# Nanobody variants against a DUF2203 domain-containing protein

The target is a DUF2203 domain-containing protein from Verrucomicrobiota.

Target sequence: MAWRFRKHYTLAEARALLPQLRLWLGQLQRLRRDLASYEQSTEPHLIQGDDFGGGKVNQWIRNLSAFKELLEEFNQREIQIKDLDRGLVDFPAIQANREVFLCWEQHEDDITYWHDLESGFGGREKL

Starting nanobody, numbered sequentially rather than by an antibody scheme: QVQLQESGGGLVQPGGSLRLSCAASGFSIMLYDMSWVRQAPGEGREWVSDILFNNGETFYADSVKGRFTIARDNVKNTLYLLMDSLKSDDTAVYYCARRDSYSGRGSIRGLDHWGQGTQVTVSS

Computed backbone of the complex, before any changes:
């Protein structure tokens, strides 16, 4: 009986967020790329003593903090990032008295698809 | 270099418990969705569980719900599968995998980096 999500979007509510999401997804994509590049060369998570030095380590810490803050913007809105590189997000919604996802990729002009909570992108249907 | 190394498999009696570990290197598990997948003898690969990078939300195959728990330790860069109430049909090689692209919940398509697997055998 209980819904899986606390927030459910109308199509209009979700569409109104797309400009902000494009900005946030771009920022997350840059940050993940930068964090992944640094981690491959230094593996800072394995050296988690408090021995950070140099400008590159400080920038890594700032990037990690910024990444977590942006993720919190999605989390508090219950917007799920399904594929960050593609900019694929799902918005919880109610359709025919069922929880579904409104589905959007950042390259798409607008939200025009939905899918069941279980079927994902490959099972999405046009609105 | 993305690498995944599973450990913790073994022989256990029905009703027993095991904890599988997956050590990741060359990337941070907090940045990607991570999965467990298993392959029983003579069977195809079966998705077991996901954990999402953005909020830590977890998903399970119906066959393991309530018995298995996926978890991660971002400090140790390690993914876990806690398996309780094991049954003989849980016998399989268990793989951890990183999801690079999404095709739907329970899909193993888009899992582009895999470990070598660890054997779990549940026998009476």
């Amino acid at each position: 009986m209980a819904w899986r999500f606390r927030k459910h979007y109308t199509l209009a509510e979700a569409r109104a967020l797309l400009p902000q999401l494009r900005l946030w997804l771009g920022q997350l994509q840059r940050l993940r790329r930068d964090l992944a590049s640094y981690e491959q060369s230094t593996e800072p998570h394995l050296i988690q003593g408090d021995d950070f030095g140099g400008g590159k380590v400080n920038q890594w810490i700032r990037n990690l903090s910024a990444f977590k803050e942006l993720l919190e913007e999605f989390n508090q809105r219950e917007i799920q990032i399904k594929d960050l590189d593609r900019g694929l997000v799902d918005f919880p919604a109610i359709q025919a008295n069922r929880e579904v996802f409104l589905c959007w990729e950042q390259h798409e002009d607008d939200i025009t698809y939905w899918h069941d909570l279980e079927s994902g992108f490959g099972g999405r249907e046009k609105l | 270099q993305v690498q995944l190394q599973e450990s913790g498999g073994g022989l256990v009696q029905p009703g027993g418990s095991l904890r599988l570990s997956c050590a990741a290197s060359g990337f941070s598990i907090m940045l990607y969705d991570m999965s467990w997948v298993r392959q029983a003898p003579g069977e195809g690969r079966e998705w077991v569980s996901d954990i999402l990078f953005n909020n830590g939300e977890t998903f399970y195959a119906d066959s393991v719900k309530g018995r298995f728990t996926i978890a991660r330790d971002n400090v140790k860069n390690t993914l876990y599968l806690l398996m309780d109430s094991l049954k003989s049909d849980d016998t399989a090689v268990y793989y951890c995998a990183r999801r690079d692209s999404y095709s739907g919940r329970g899909s193993i398509r888009g899992l582009d980096h895999w470990g070598q697997g660890t054997q779990v055998t549940v026998s009476s």

Every structure and outcome here comes from computational prediction, with nothing measured in a laboratory.

## The CDR loops opposite target R32 and the Q80 to D83 strand

Round 1 makes two substitutions in the binder: L to E at position 31 in CDR1, and D to Q at position 100 in CDR3. L31 rests against target R32, L35 and F67 and makes a backbone hydrogen bond to R32, while D100 only grazes target D83. With this pair, the modelled complex seems far more loosely bound, and the starting design remains the baseline.

The variant has no reliable predicted placement on the target. A carboxylate would plausibly be costly to bury beside leucine and phenylalanine, although this round cannot separate the two substitutions.

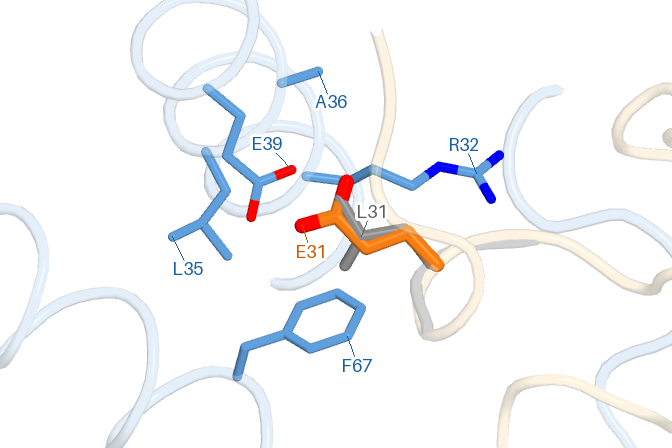
L to E at position 31, overlaid on the baseline pose, with the old side chain in gray, the new one in orange and target R32, L35, A36, E39 and F67 in blue. Here and below, any dashes link polar atoms that lie close in one sampled model; a bond that most other predictions lack is treated as absent in the text.

Round 2 changes L to R at position 52 in CDR2, where the leucine has no consistent contact with the target. The R52 variant is predicted to engage the target more strongly than the baseline does, and it becomes the new baseline.

The arginine forms a hydrogen bond to the backbone of target I81. Its long side chain ends in hydrogen bond donors, which probably lets it use a strand carbonyl that leucine cannot bond with.

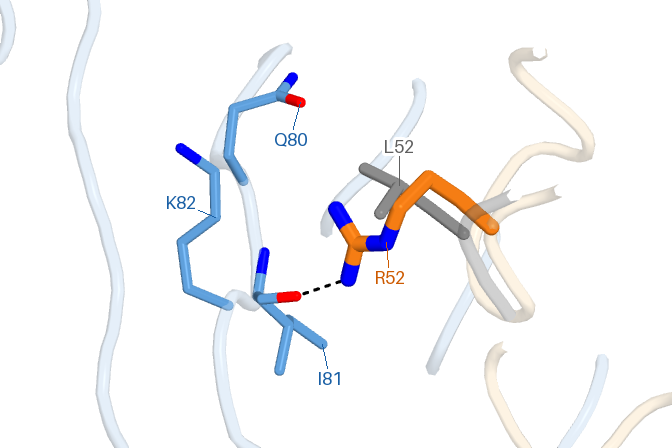
L to R at position 52, beside target Q80, I81 and K82.

Round 3 changes S to Y at position 101 in CDR3, where the serine makes only slight contact with target D83. Per the model, this probably impairs recognition of the target severely, so S101 stays.

No dependable pose emerges, so there are no new contacts to interpret. One possibility is that an aromatic ring is too bulky here and displaces the loop carrying binder Y102.

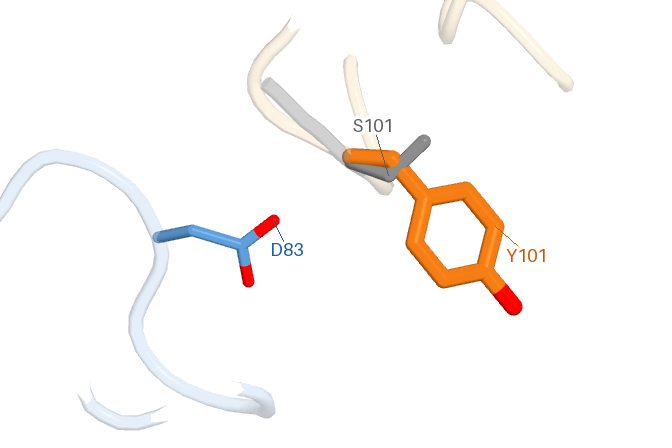
S to Y at position 101, superimposed on the baseline pose near target D83.

Round 4 changes N to Q at position 54 in CDR2. The asparagine makes a backbone hydrogen bond to target N75. With glutamine, the predicted complex seems much more tightly bound, and the baseline now carries both R52 and Q54.

Q54 keeps the backbone bond, adds hydrogen bonds to target N75 and the backbone of I79 and I81, and lies against I81. The two amino acids differ by one methylene, so the likely explanation is reach: the same amide group can now bridge the target's helix and strand. The gain comes even though binder F53 loses contact with target L84, and binder Y102 stops packing against target D83.

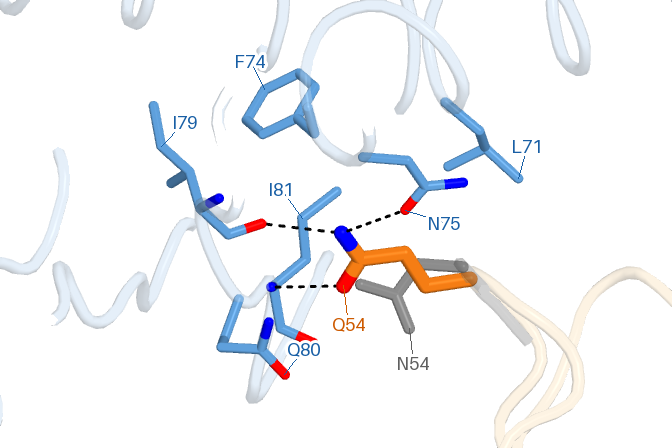
N to Q at position 54, among target L71, F74, N75, I79, Q80 and I81.

## The aromatic residues of CDR2 and CDR3

Round 5 changes F to G at position 53, where the binder's ring sits against target F67, L71 and I81. The G53 variant is predicted to engage the target far less strongly than the baseline does, and it is set aside.

The model cannot place this variant with confidence. Glycine removes the side chain covering a hydrophobic patch and also makes the backbone between binder R52 and Q54 more flexible. Either effect could contribute.

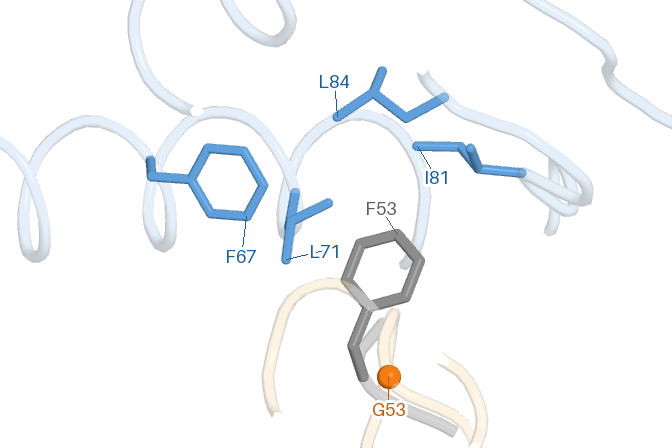
F to G at position 53, facing target F67, L71, I81 and L84.

Round 6 changes Y to S at position 102. The tyrosine lies along target K82 and makes backbone hydrogen bonds to target D83 and R86. According to the model, serine probably causes a large loss of recognition, so Y102 is retained.

S102 still touches target K82 and forms a backbone-to-backbone hydrogen bond with it, but the bonds to D83 and R86 disappear. Elsewhere, binder R52 bonds to target Q80, binder F53 regains target L84, and binder R105 approaches the like-charged target K82. This rearrangement suggests that the large ring helps seat CDR3 on the strand.

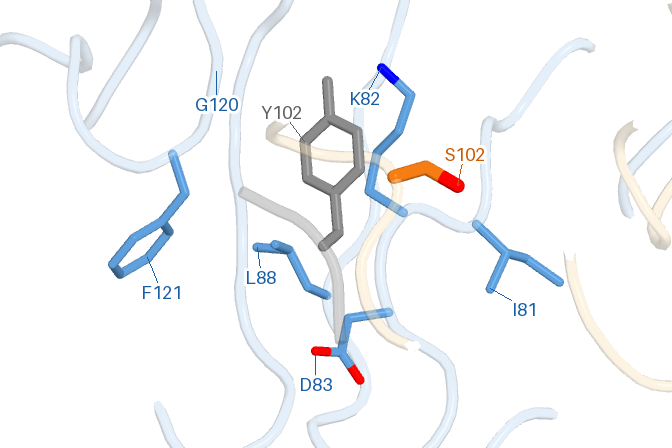
Y to S at position 102, with target I81, K82, D83, L88, G120 and F121.

## CDR1 and CDR2 against the target's helices

Round 7 combines L to V at position 31 with Q to L at position 54. L31 contacts target R32, L35 and F67, and Q54 hydrogen-bonds to target N75, I79 and I81. With both substitutions, the computed complex seems far more loosely bound, and neither is kept.

The prediction settles on no trustworthy pose. Valine has less reach than leucine at 31, and a leucine side chain at 54 cannot make hydrogen bonds. Both are plausible costs, but their shares are unknown.

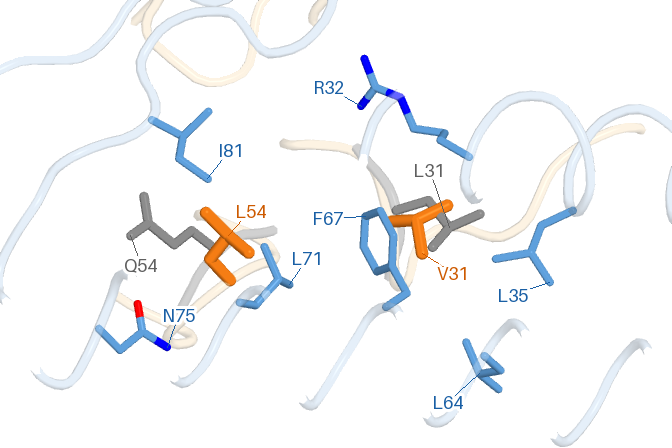
L to V at position 31 and Q to L at position 54, overlaid on the baseline pose with target R32, L35, L64, F67, L71, N75 and I81.

Round 8 changes F to L at position 27 in CDR1, where the ring just brushes target E39. The L27 variant is expected to engage the target about as strongly as the baseline does, and the baseline keeps F27.

Leucine is equally marginal in its contact with E39. Binder G26 gains a backbone hydrogen bond to target Q40 and binder F53 touches target L84, without evident benefit. The side chain at 27 appears to contribute little directly.

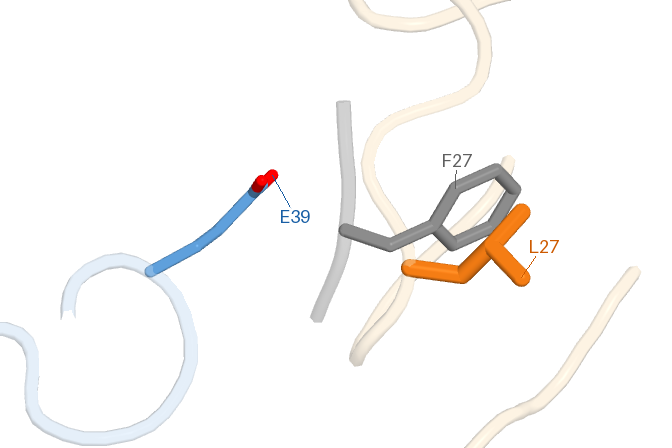
F to L at position 27, next to target E39.

Round 9 pairs M to N at position 30 with Y to L at position 32. Binder M30 rests on target L64 and K68, and binder Y32 leans against target R32. Per the model, the pair probably impairs recognition greatly, and the baseline is unchanged.

N30 is left with a faint contact to target K68, and L32 with a faint one to target R32. Lost packing along the helices is the likely cause, since both replacements are shorter and asparagine is also polar. Neither substitution is tested alone.

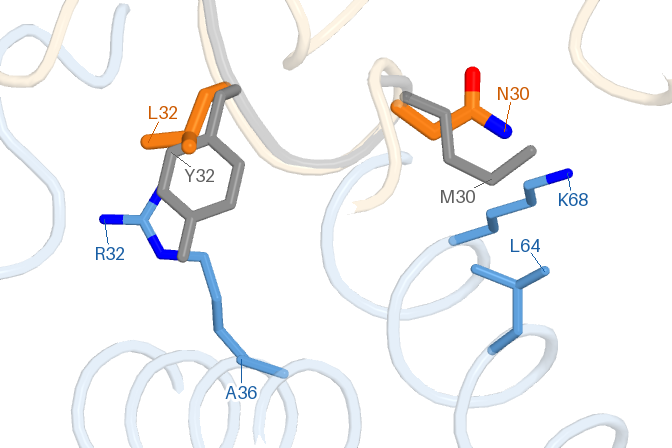
M to N at position 30 and Y to L at position 32, opposite target R32, A36, L64 and K68.

Round 10 changes L to N at position 31, replacing the side chain that contacts target R32, L35 and F67. With asparagine, the modelled complex seems more loosely bound, so leucine stays.

N31 preserves the backbone bond to target R32 and the contact with F67, but no longer packs against R32 or L35. Binder M30 also loses target L64. Because asparagine is fairly close to leucine in shape, this single substitution points to a need for nonpolar surface. Rounds 1 and 7 are compatible with a preference for a hydrophobic side chain of leucine's reach.

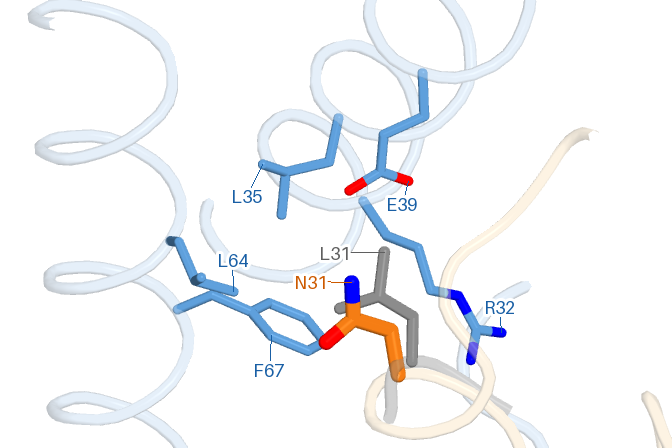
L to N at position 31, with target R32, L35, E39, L64 and F67.

Round 11 changes F to W at position 53 and Q to Y at position 54. F53 covers target F67, L71 and I81, while Q54 bonds to target N75, I79 and I81. This variant is predicted to engage the target much less strongly than the baseline does, and it is dropped.

Its position on the target is too uncertain to give contacts. Two enlarged neighbors may crowd the space between helix and strand, and the glutamine amide is lost as well. The result does not show whether tryptophan alone would fit.

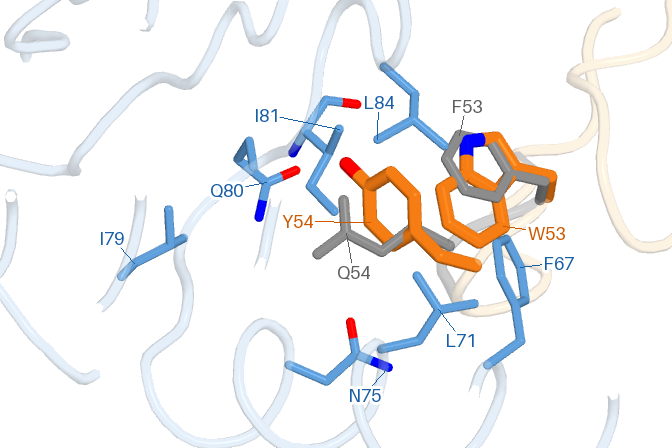
F to W at position 53 and Q to Y at position 54, superimposed on the baseline pose with target F67, L71, N75, I79, Q80, I81 and L84.

## Around target D83 and E39

Round 12 changes S to N at position 101, where serine skims target D83. The model suggests that this probably leaves recognition of the target intact, and the baseline retains S101.

Asparagine makes the same slight contact. Read alongside round 3, this suggests that the position accepts a small polar residue but has little room for a large ring. A residue can contribute few contacts and still be restricted in size.

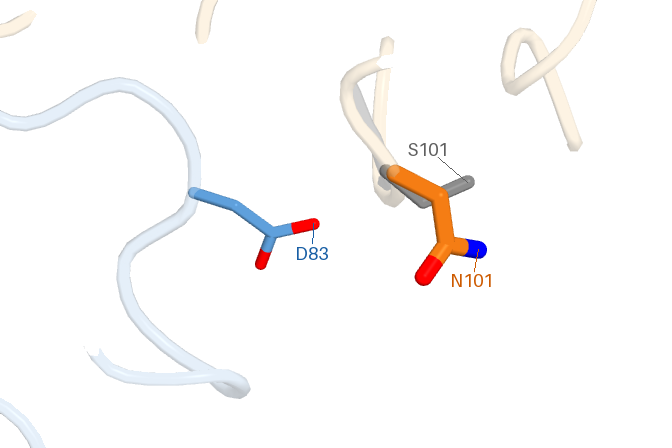
S to N at position 101, beside target D83.

Round 13 changes F to Y at position 27, adding a hydroxyl to the ring that grazes target E39. With tyrosine, the predicted complex seems about as tightly bound, and F27 stays.

Y27 also scarcely reaches E39. Phenylalanine, leucine and tyrosine thus behave alike here, probably because none makes substantial contact with the target.

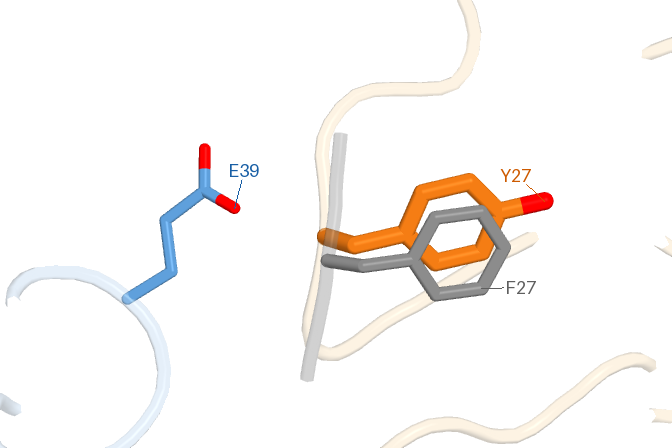
F to Y at position 27, near target E39.

Round 14 combines E to Q at position 57 in CDR2 with Y to V at position 102. E57 lightly contacts target Q80, and Y102 lies against target K82 with backbone bonds to D83 and R86. Per the model, the combination probably impairs recognition, and it is not carried forward.

Q57 only brushes target R4. V102 keeps the packing against target K82 but loses both hydrogen bonds. Binder S28 also loses a hydrogen bond to target E39, while binder F53 gains target L84. The resemblance to round 6 makes position 102 a plausible contributor, though the effect of Q57 is not isolated.

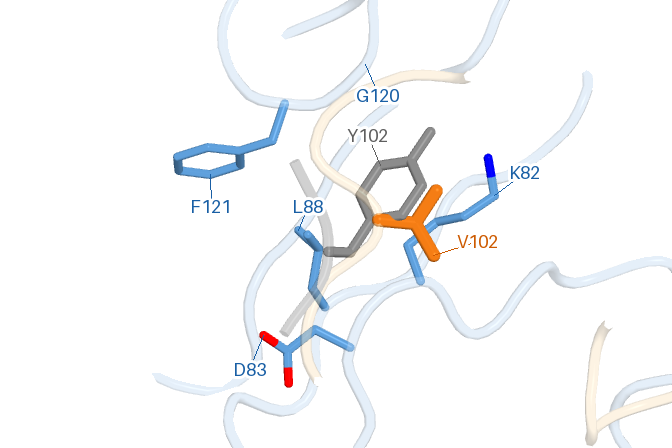
Y to V at position 102, with target K82, D83, L88, G120 and F121.

Round 15 changes S to R at position 28 in CDR1. The serine hydrogen-bonds to target E39 through both backbone and side chain. The R28 variant is computed to engage the target about as strongly as the baseline does, so S28 remains.

Arginine lies against E39 and forms a salt bridge with it in place of the serine's hydrogen bonds. The exchange appears roughly even, which illustrates why a new charge pair must be weighed against the contacts it replaces.

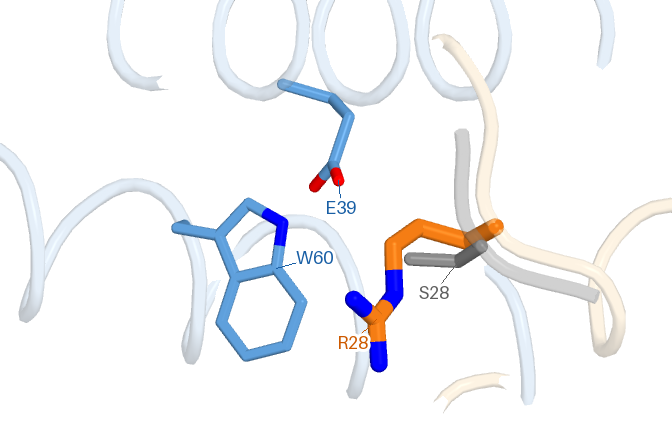
S to R at position 28, with target E39 and W60.

## Around target K82 and Q40

Round 16 changes R to E at position 52 and Q to Y at position 54. R52 bonds to the backbone of target I81, and Q54 to target N75 and the backbone of I79 and I81. With this pair, the modelled complex seems more loosely bound, and the baseline stands.

E52 forms a salt bridge with target K82. Y54 keeps the backbone bond to target N75, bonds to Q80 and rests against L71, Q80 and I81. Binder F53 and Y102 gain packing with target L84 and D83 respectively, while binder R105 comes near the positive charge of target K82. The new contacts apparently fail to make up for the lost bonds to the target's backbone, although the loss cannot be assigned to either substitution alone.

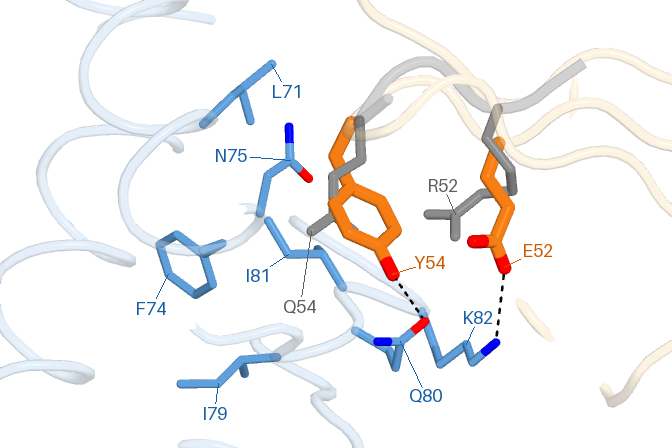
R to E at position 52 and Q to Y at position 54, among target L71, F74, N75, I79, Q80, I81 and K82.

Round 17 pairs G to R at position 26 in CDR1 with D to A at position 112 in CDR3. G26 hardly contacts target Q40, and D112 has no persistent partner on the target. This variant is predicted to engage the target more strongly than the baseline does, and both substitutions are kept.

R26 hydrogen-bonds to the backbone of target Q40 through its own backbone and side chain, lies against Q40 and E43, and forms a salt bridge with E43. Binder Y102 regains packing against target D83, while A112 has no stable target contact. The arginine's contacts offer a likely explanation, but an indirect effect of A112 on CDR3 cannot be excluded.

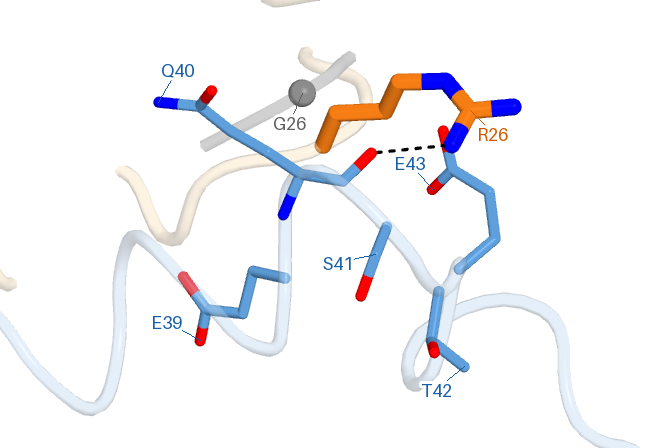
G to R at position 26, alongside target E39, Q40, S41, T42 and E43.

## The interface as a whole

The best design in the series carries G to R at position 26, L to R at position 52, N to Q at position 54 and D to A at position 112. Its predicted binding is far better than that of the starting design, and its interface is modelled with confidence.

Final sequence: QVQLQESGGGLVQPGGSLRLSCAASRFSIMLYDMSWVRQAPGEGREWVSDIRFQNGETFYADSVKGRFTIARDNVKNTLYLLMDSLKSDDTAVYYCARRDSYSGRGSIRGLAHWGQGTQVTVSS

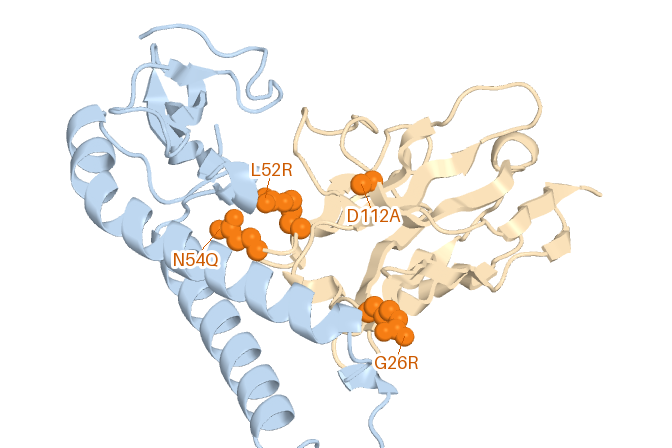
The whole final complex, with the target in pale blue, the binder in pale orange and the side chains that differ from the start as orange spheres.

The predictions favor a binder that covers the target's helices with nonpolar side chains: leucine at 31 against target L35 and F67, and phenylalanine at 53 against target F67, L71 and I81. Binder M30 and Y32, tested only together, appear to extend that packing. Along the strand, the model favors long hydrogen-bonding side chains that reach the target's backbone, with arginine at 52 and especially glutamine at 54. It also prefers tyrosine at 102, which in the final design rests on target K82, D83 and L88.

At the rim, arginine at 26 opposite target Q40 and E43 is favored in combination with alanine at 112. Position 28 accepts serine or arginine, and position 27 accepts phenylalanine, leucine or tyrosine. The predictions advise against polar residues at 31, small residues at 53 or 102, a bulky ring at 101, and trading the backbone-directed hydrogen bonds of 52 and 54 for a salt bridge and extra bulk.